Editing a minibinder against a Collimonas GNAT domain protein

The target is an acetyltransferase (GNAT) domain-containing protein from Collimonas.

Target sequence: MLRLAKISDAPEILQTRIAAIRAQASLHYPAAEIEDWCSSRTAETYHTAIERKIVLVEDVNESVVAFGQLNPETAFIEAVYVSPPHSRQGIGLKILRALEAMAARRGITALTLEASLNAVEFYRRAGYVPVLEEKHPPTPKTSSATLRMRHEIRSRAARVFTENLRE

Starting binder sequence: DEEEEEEELLEEVEEFVRTLDDEEFLRFLNEFDGRVDLLGVANDRSAELRVLREVFEEFRAAASR

In silico complex, binder last:
């Protein structure tokens, strides 16, 4: 079940992030970069995000198994992470589409993100394409190999419910 | 006729969900997604639209009371 994150979710959000990074990024990044990436957040990092941004969690049996984070002021997807036991079950796409719908409800027509190398194919399949232009303000600077990607979302939030209606 | 009904539904749903707060919108999405999964009708456009109409009418009726 998708819901807005609560402050009390912050420890589980952090653990979901760390587990996902370790399970999915180790084939693409050196161990030192993985540890820097895992240590770059604390549970308290998410208190501000929960209060000021859009943070969604997938709640399964009272456990956070995935989360996503959107900054609606910059139209930027800041995170999509799925707990490894729940990976490859469509939960990541579910969160991403929900974030897109919440952006569309606010009049946002395009979303940008920085994809880690292990996530590029996931975002590409979801309709995101590489961006070569430097005309928009970036979110916090990245120091590792990532790919800036962008998706033109529909202006109608209702179309998220039947994503094949375009055909 | 079918084409017009589909477009009218999408316009009505769009107008309605814009009146919801974030939590109500997520409840709407969860109900729709849950029914589509239960019925096994993902990627069946006609069946998905029927589910959408049902969920929409229920939420709209509840909001009117």
């Amino acid at each position: 079940m998708l819901r807005l994150a609560k402050i009390s979710d912050a420890p589980e959000i952090l653990q979901t992030r760390i587990a996902a990074i370790r399970a999915q990024a180790s084939l693409h990044y050196p161990a030192a970069e993985i540890e820097d990436w895992c240590s770059s957040r604390t549970a308290e990092t998410y208190h501000t995000a929960i209060e000021r941004k859009i943070v969604l969690v997938e709640d399964v049996n009272e456990s956070v198994v995935a989360f996503g984070q959107l900054n609606p002021e910059t139209a930027f997807i800041e995170a999509v992470y799925v707990s490894p036991p729940h990976s490859r079950q469509g939960i990541g796409l579910k969160i991403l589409r929900a974030l897109e719908a919440m952006a569309a409800r606010r009049g946002i027509t395009a979303l940008t993100l920085e994809a880690s190398l292990n996530a590029v194919e996931f975002y590409r399949r979801a309709g995101y394409v590489p961006v070569l232009e430097e005309k928009h303000p970036p979110t916090p600077k990245t120091s590792s190999a990532t790919l800036r990607m962008r998706h033109e979302i529909r202006s109608r939030a209702a179309r998220v419910f039947t994503e094949n209606l375009r055909e | 006729d079918e084409e017009e009904e589909e477009e009218e539904l999408l316009e009505e749903v769009e107008e309605f969900v814009r009146t919801l707060d974030d939590e109500e919108f997520l409840r709407f999405l969860n109900e729709f997604d849950g029914r589509v999964d239960l019925l096994g009708v993902a990627n069946d456009r006609s069946a998905e639209l029927r589910v959408l109409r049902e969920v929409f009418e229920e939420f709209r009726a509840a909001a009117s009371r």

All structures and binding changes here come from a model's predictions for each variant, not from measurements.

Trial 1. Between the parent (the best design so far, here the starting one) and L10R+D22G, the parent is by far the better predicted binder. Binder D22, in helix 2, rests on target M102 and forms salt bridges with R105 and R106. Glycine has no side chain to do either, a likely source of the damage. In helix 1, the new R10 reaches target T162, but the pair is discarded.

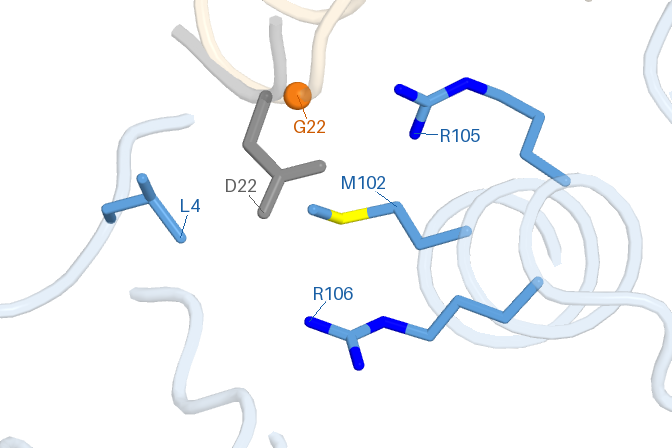
D22G beside target M102, R105 and R106, with the old side chain in gray, the new one in orange and target residues in blue. Here and below, any dashes link polar atoms that lie close in one sampled model; the discussion ignores those that don't recur across predictions.

Trial 2. Relative to the parent, E14P+E23R is predicted to disfavor complex formation. Binder E14, in helix 1, hydrogen bonds to the backbone of target A157 and A158. Proline cannot supply those bonds and tends to distort helices. In helix 2, R23 retains little of the glutamate's contact with target L4, and the binder shifts on the target. Either edit could be responsible, and neither is kept.

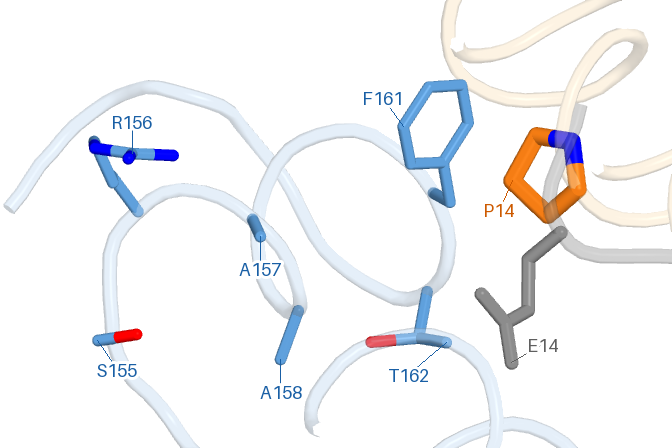
E14P with target R156, A157, A158 and T162.

Trial 3. The predicted binding verdict on L29I+N30D, both in helix 2, is an improvement. Isoleucine keeps the leucine's contact with target F161 and adds target L2. Aspartate preserves the hydrogen bond to the L2 backbone and gains a salt bridge with target K94, though it also sits near the negative charge of target E58. The added packing and charge pairing plausibly outweigh that repulsion. Both edits enter the parent.

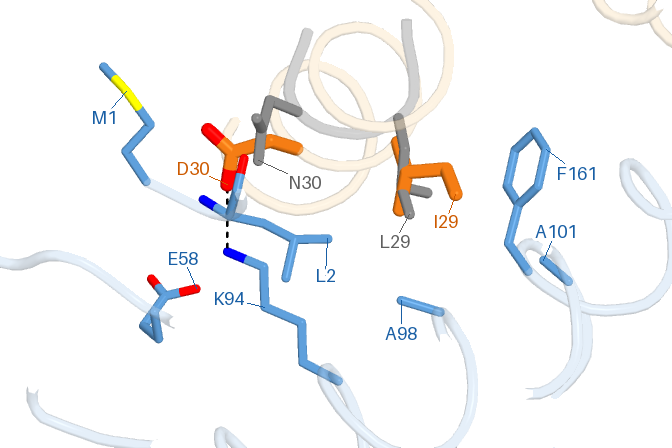
L29I+N30D with target M1, L2, E58, K94 and F161.

Trial 4. With V13W+F25I, the modelled hold on the target is much looser. Binder F25, in helix 2, spans target A101, M102, R105, A157 and F161, whereas isoleucine reaches only R105. The smaller, branched side chain probably cannot cover the surface that the ring does. In helix 1, W13 adds contacts with target A157 and F161 without rescuing the pair, so the parent stands.

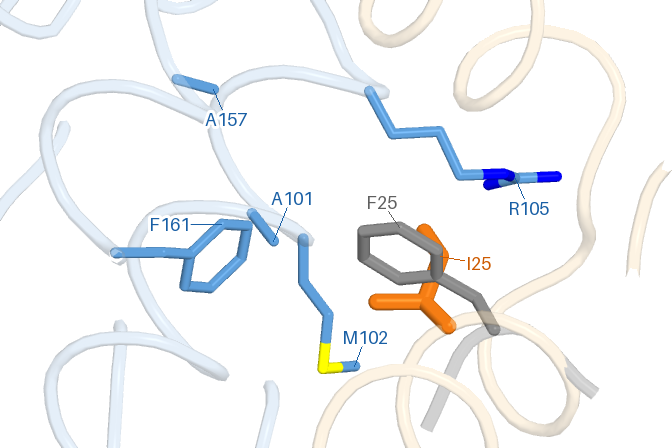
F25I with target A101, M102, R105, A157 and F161.

Trial 5. E14D+F32Y improves predicted affinity for the target. The shorter acid at binder position 14 still lies against target R156 and bonds to the A157 backbone, but gives up the bond to A158. In helix 2, Y32 touches target F161 and T162 just as phenylalanine does. Binder L52 picks up target F161, yet the contacts offer no clear explanation for the gain. Both edits are carried forward.

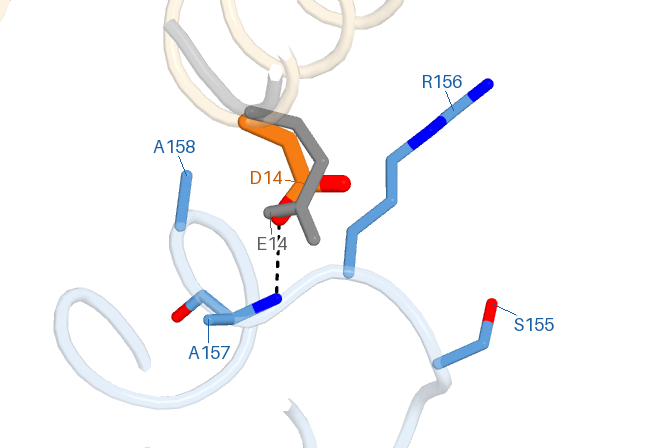
E14D with target S155, R156, A157 and A158.

Trial 6. Of the parent and V17T+F28D, the parent is expected to bind far better, and it stays. There, the backbone of binder V17, in helix 1, hydrogen bonds to target R105, and binder F28, in helix 2, leans on target F161. The variant cannot be placed reliably, so its contacts are unknown. An acid beside an aromatic ring may be costly, although the threonine could contribute too.

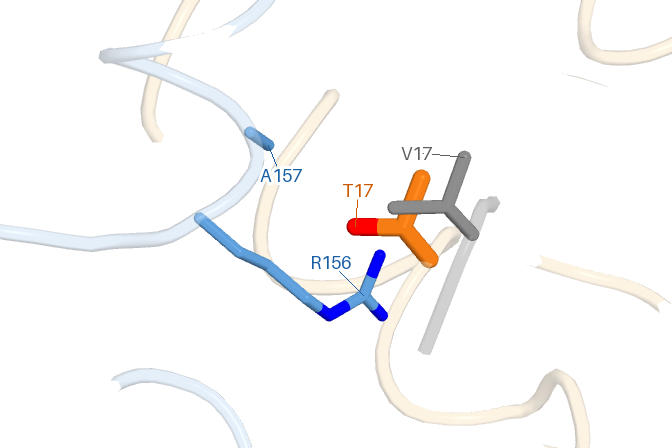
V17T with target R156 and A157.

Trial 7. Compared with the parent, D33F+E48K is predicted to favor complex formation. In helix 2, F33 keeps the contact with target K94 and adds R97, both long side chains that a ring can lie against. In helix 3, K48 retains a hydrogen bond to target N164 while also meeting T162 and bonding to its backbone. Either added contact could explain the gain, and both edits join the parent.

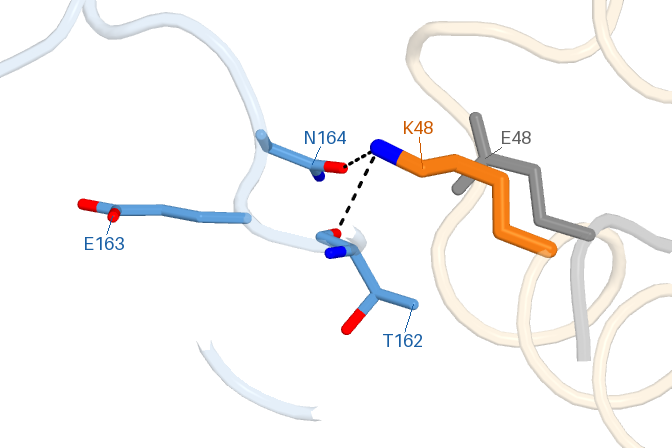
E48K with target T162, E163 and N164.

Trial 8. For E11W+F25E, the computed verdict is worse binding. Binder E25 forms a salt bridge with target R105 and still touches M102, but loses the ring's contacts with A101 and A157. This suggests that charge pairing is a poor substitute for nonpolar coverage here. In helix 1, E11 only grazes target R156, and tryptophan finds no stable partner. The pair is dropped.

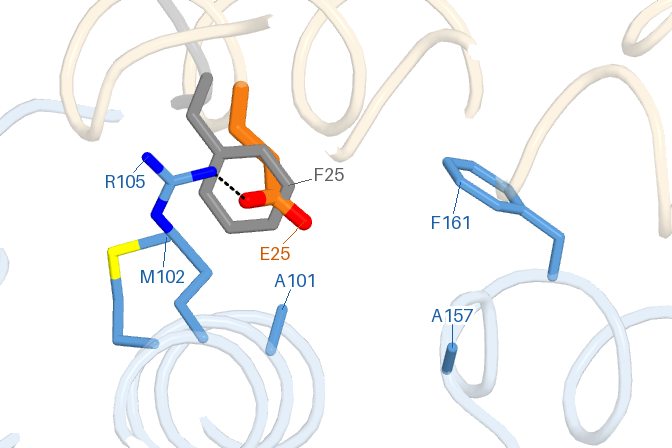
F25E with target A101, M102, R105 and A157.

Trial 9. The effect of D14S+Y32F is a looser predicted hold. Binder S14 hydrogen bonds to the backbone of both target A157 and A158, but it lacks a negative charge to complement R156. Binder F32 keeps target F161 and loses T162, as do binder R45 and L52 in the case of T162. Those losses may matter more than the extra hydrogen bond. The parent is unchanged.

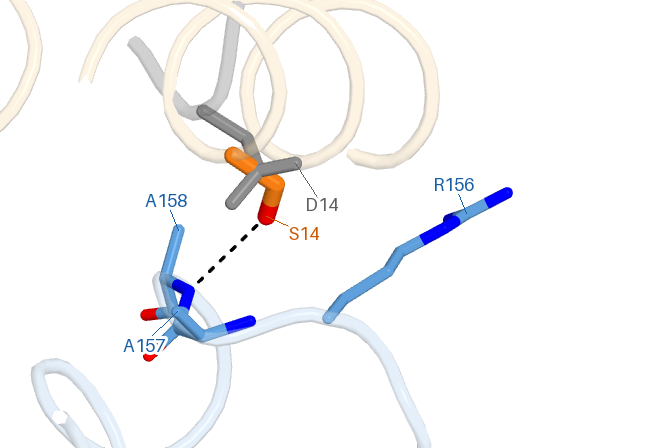
D14S with target R156, A157 and A158.

Trial 10. R18D+D22E weakens predicted affinity. In helix 1, D18 gains a salt bridge with target R156, where the original arginine only brushes R105. However, the longer acid at binder position 22 keeps target R106 and lets go of R105, which also loses its bond to the binder's V17 backbone. Reach may therefore matter as well as charge at position 22. Neither edit is retained.

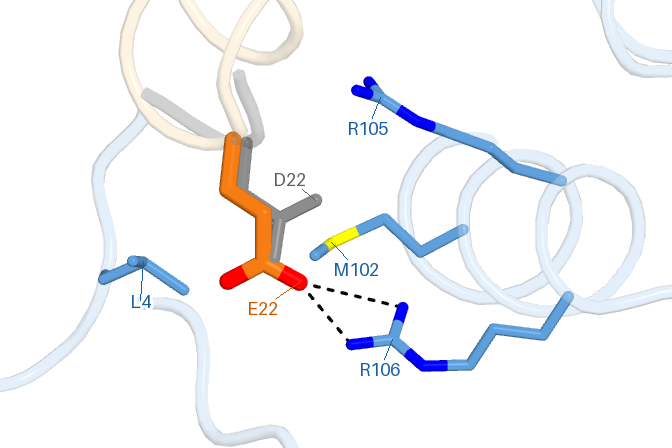
D22E with target M102, R105 and R106.

Trial 11. Between the parent and N43Y+L52K, the better predicted binder is the parent, by a wide margin. Binder L52, in helix 3, sits against target F161 and T162. Lysine bonds to the T162 backbone but leaves F161, consistent with a charged group being ill suited to that ring. In the binder's loop, Y43 loses the asparagine's faint contact with target N164. Both edits are set aside.

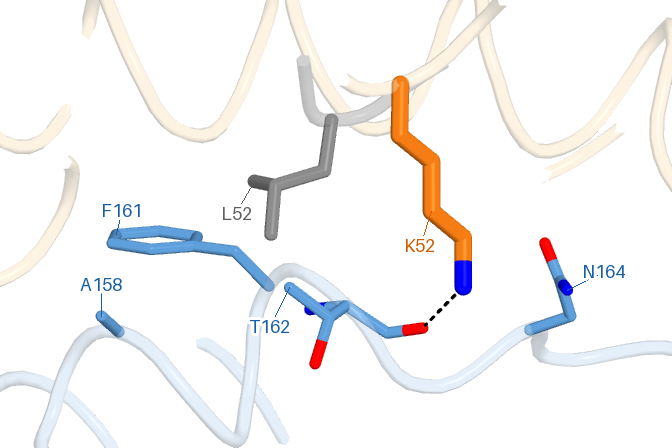
L52K with target A158, F161, T162 and N164.

Trial 12. Relative to the parent, E7L+K48R is expected to disfavor the complex. Leucine removes the salt bridge between binder E7, in helix 1, and target R159. Binder R48 preserves the positive charge and the bond to the target's T162 backbone, but loses the packing against T162 and the bond to N164. Each edit gives something up, so the blame cannot be divided. The parent stays.

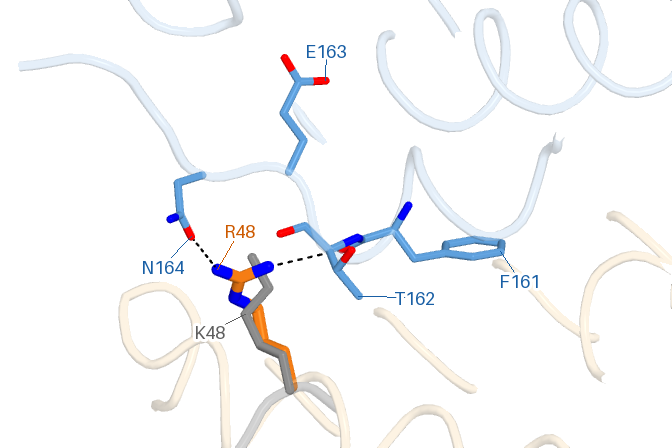
K48R with target T162, E163 and N164.

Trial 13. The predicted verdict on D14N+D22Y is much worse binding. Binder N14 keeps the aspartate's contacts with target R156 and A157. Binder Y22 spreads across target L4, M102 and R105 and hydrogen bonds to R106, but both salt bridges disappear. Removing acids that face arginines is a plausible cause, even with broader packing in exchange. The variant is discarded.

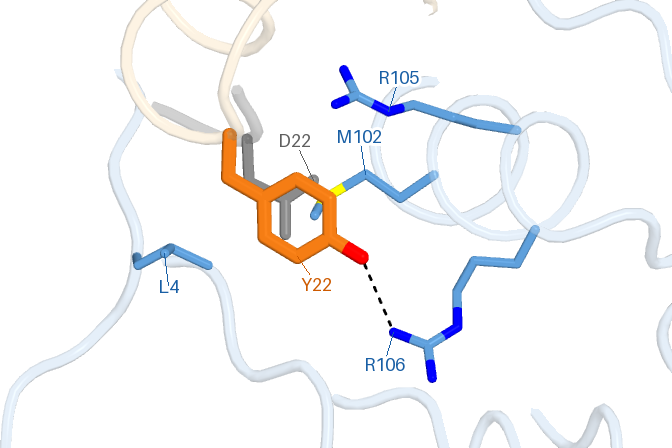
D22Y with target L4, M102, R105 and R106.

Trial 14. With L10F+L26W, the computed hold is far looser. Binder L26, in helix 2, nestles among target L2, R3, L4, L56 and M102. Tryptophan loses L56 and M102, and neighboring binder residues E23 and I29 lose target L4 and L2, respectively, as though the ring is too bulky to settle in. Binder F10 meets target A158 and R159 just as leucine does. The parent keeps both leucines.

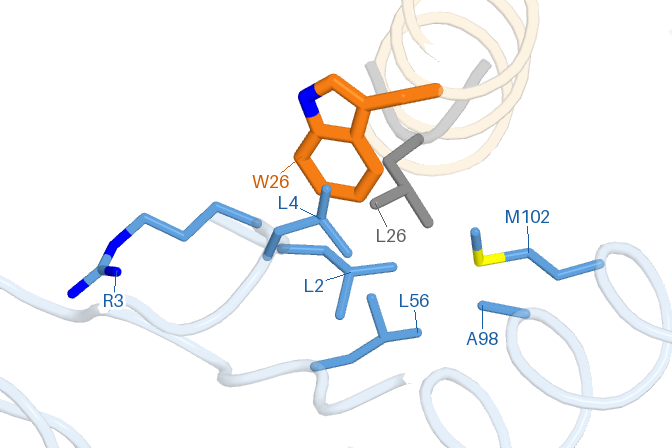
L26W with target L2, R3, L4, L56 and M102.

Trial 15. D14S+A42S lowers modelled affinity. Binder S14 stays against target R156, while its hydrogen bond moves from the backbone of A157 to that of A158. Binder loop position 42 only skims target N164 with either side chain. Together with trial 9, this points toward a preference for aspartate over serine at position 14, though neither trial isolates it. Both edits are dropped.

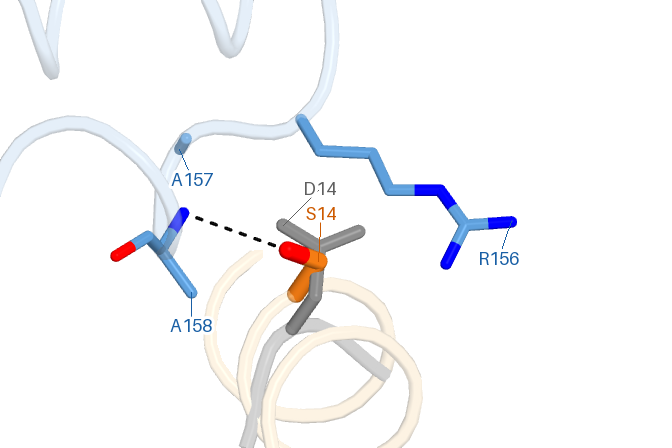
D14S alongside target R156, A157 and A158.

Trial 16. Of the parent and F28L+N43S, neither is clearly the better predicted binder. Binder L28 maintains the contact with target F161, and S43 is as marginal to target N164 as the asparagine is. Set beside the aspartate in trial 6, this suggests that position 28 needs a hydrophobic side chain but not necessarily a ring. With no clear gain, the parent remains.

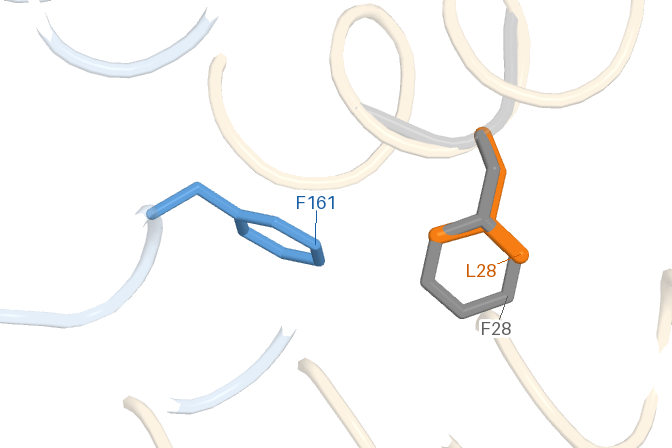
F28L with target F161.

Trial 17. Against the parent, L20F+L52M is predicted to disfavor complex formation. Binder loop position 20 bonds to target R105 through its backbone with either residue, but the nearby salt bridge from binder D22 to R105 is lost. Binder M52 holds target F161 while trading T162 for A158. Both edits stay hydrophobic, so altered shape is a likelier cause than polarity. Neither is adopted.

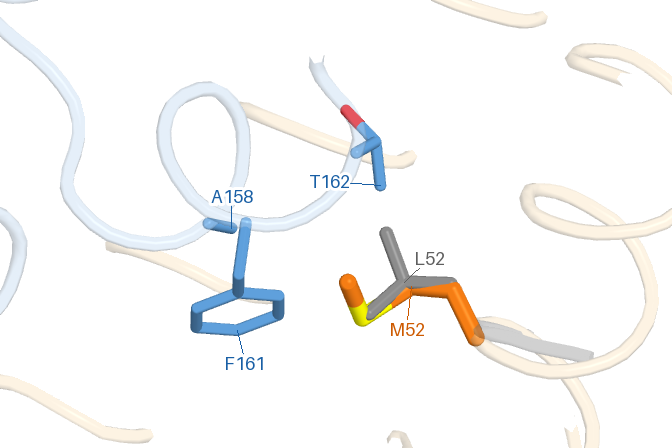
L52M with target A158, F161 and T162.

Trial 18. For E7Y+F25Q, the modelled verdict is far worse binding. Binder Q25 hydrogen bonds to the backbone of target A101 and touches M102, but no longer covers R105 or A157. Binder Y7 forfeits the salt bridge with target R159 and finds no lasting contact. As in trial 8, a polar interaction at position 25 seems unable to replace the ring, though the lost acid may share the blame. The parent stands.

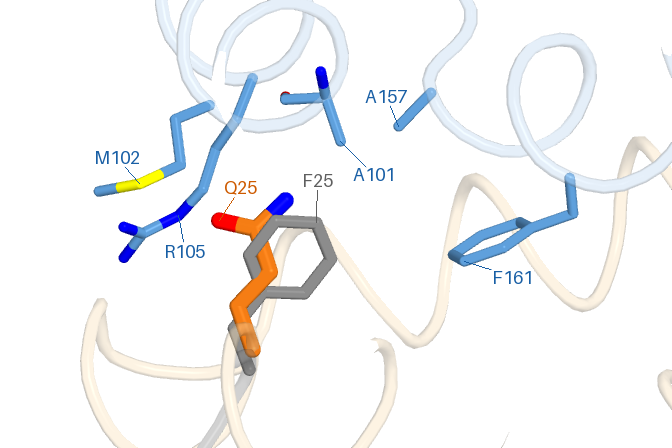
F25Q with target A101, M102, R105 and A157.

The best design overall is the one from trial 7, which carries E14D+L29I+N30D+F32Y+D33F+E48K and is predicted to bind far better than the starting binder.

Final binder sequence: DEEEEEEELLEEVDEFVRTLDDEEFLRFIDEYFGRVDLLGVANDRSAKLRVLREVFEEFRAAASR

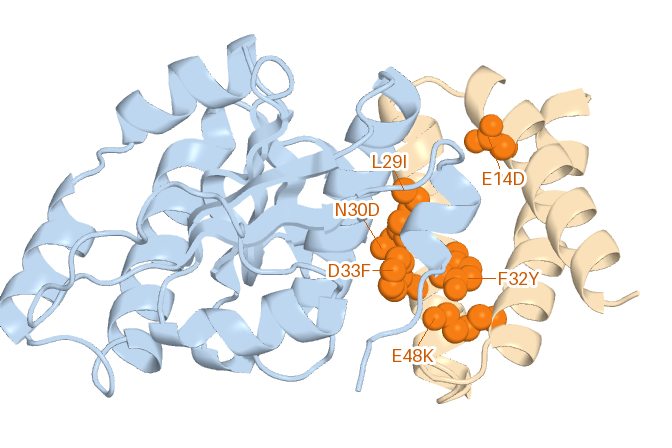
The whole final complex, with the target in pale blue, the binder in pale orange and side chains that differ from the start as orange spheres.

Because the edits come in pairs, the target's preferences at single positions are inferences. The predictions favor a closely fitted hydrophobic face on binder helix 2. That means phenylalanine at 25 against target A101, M102, R105 and A157, leucine at 26 reaching target L56 and M102, and isoleucine at 29 between target L2 and F161. Binder Y32, L52 and either phenylalanine or leucine at 28 also surround target F161, while binder F33 lies against target K94 and R97.

Around that face, the predictions favor acids near the target's basic residues: binder D22 at target R105 and R106, D30 at target K94, E7 at target R159, and D14 at target R156 and the A157 backbone. Lysine at binder position 48 suits target T162 and N164. They disfavor removing the acids at binder positions 7, 14 and 22, replacing the ring at 25, putting tryptophan at 26, or introducing charge at 28 or 52. Even conservative edits such as D22E, K48R and L52M appear in variants with weaker predicted binding, so side chain length and shape deserve as much attention as chemical class.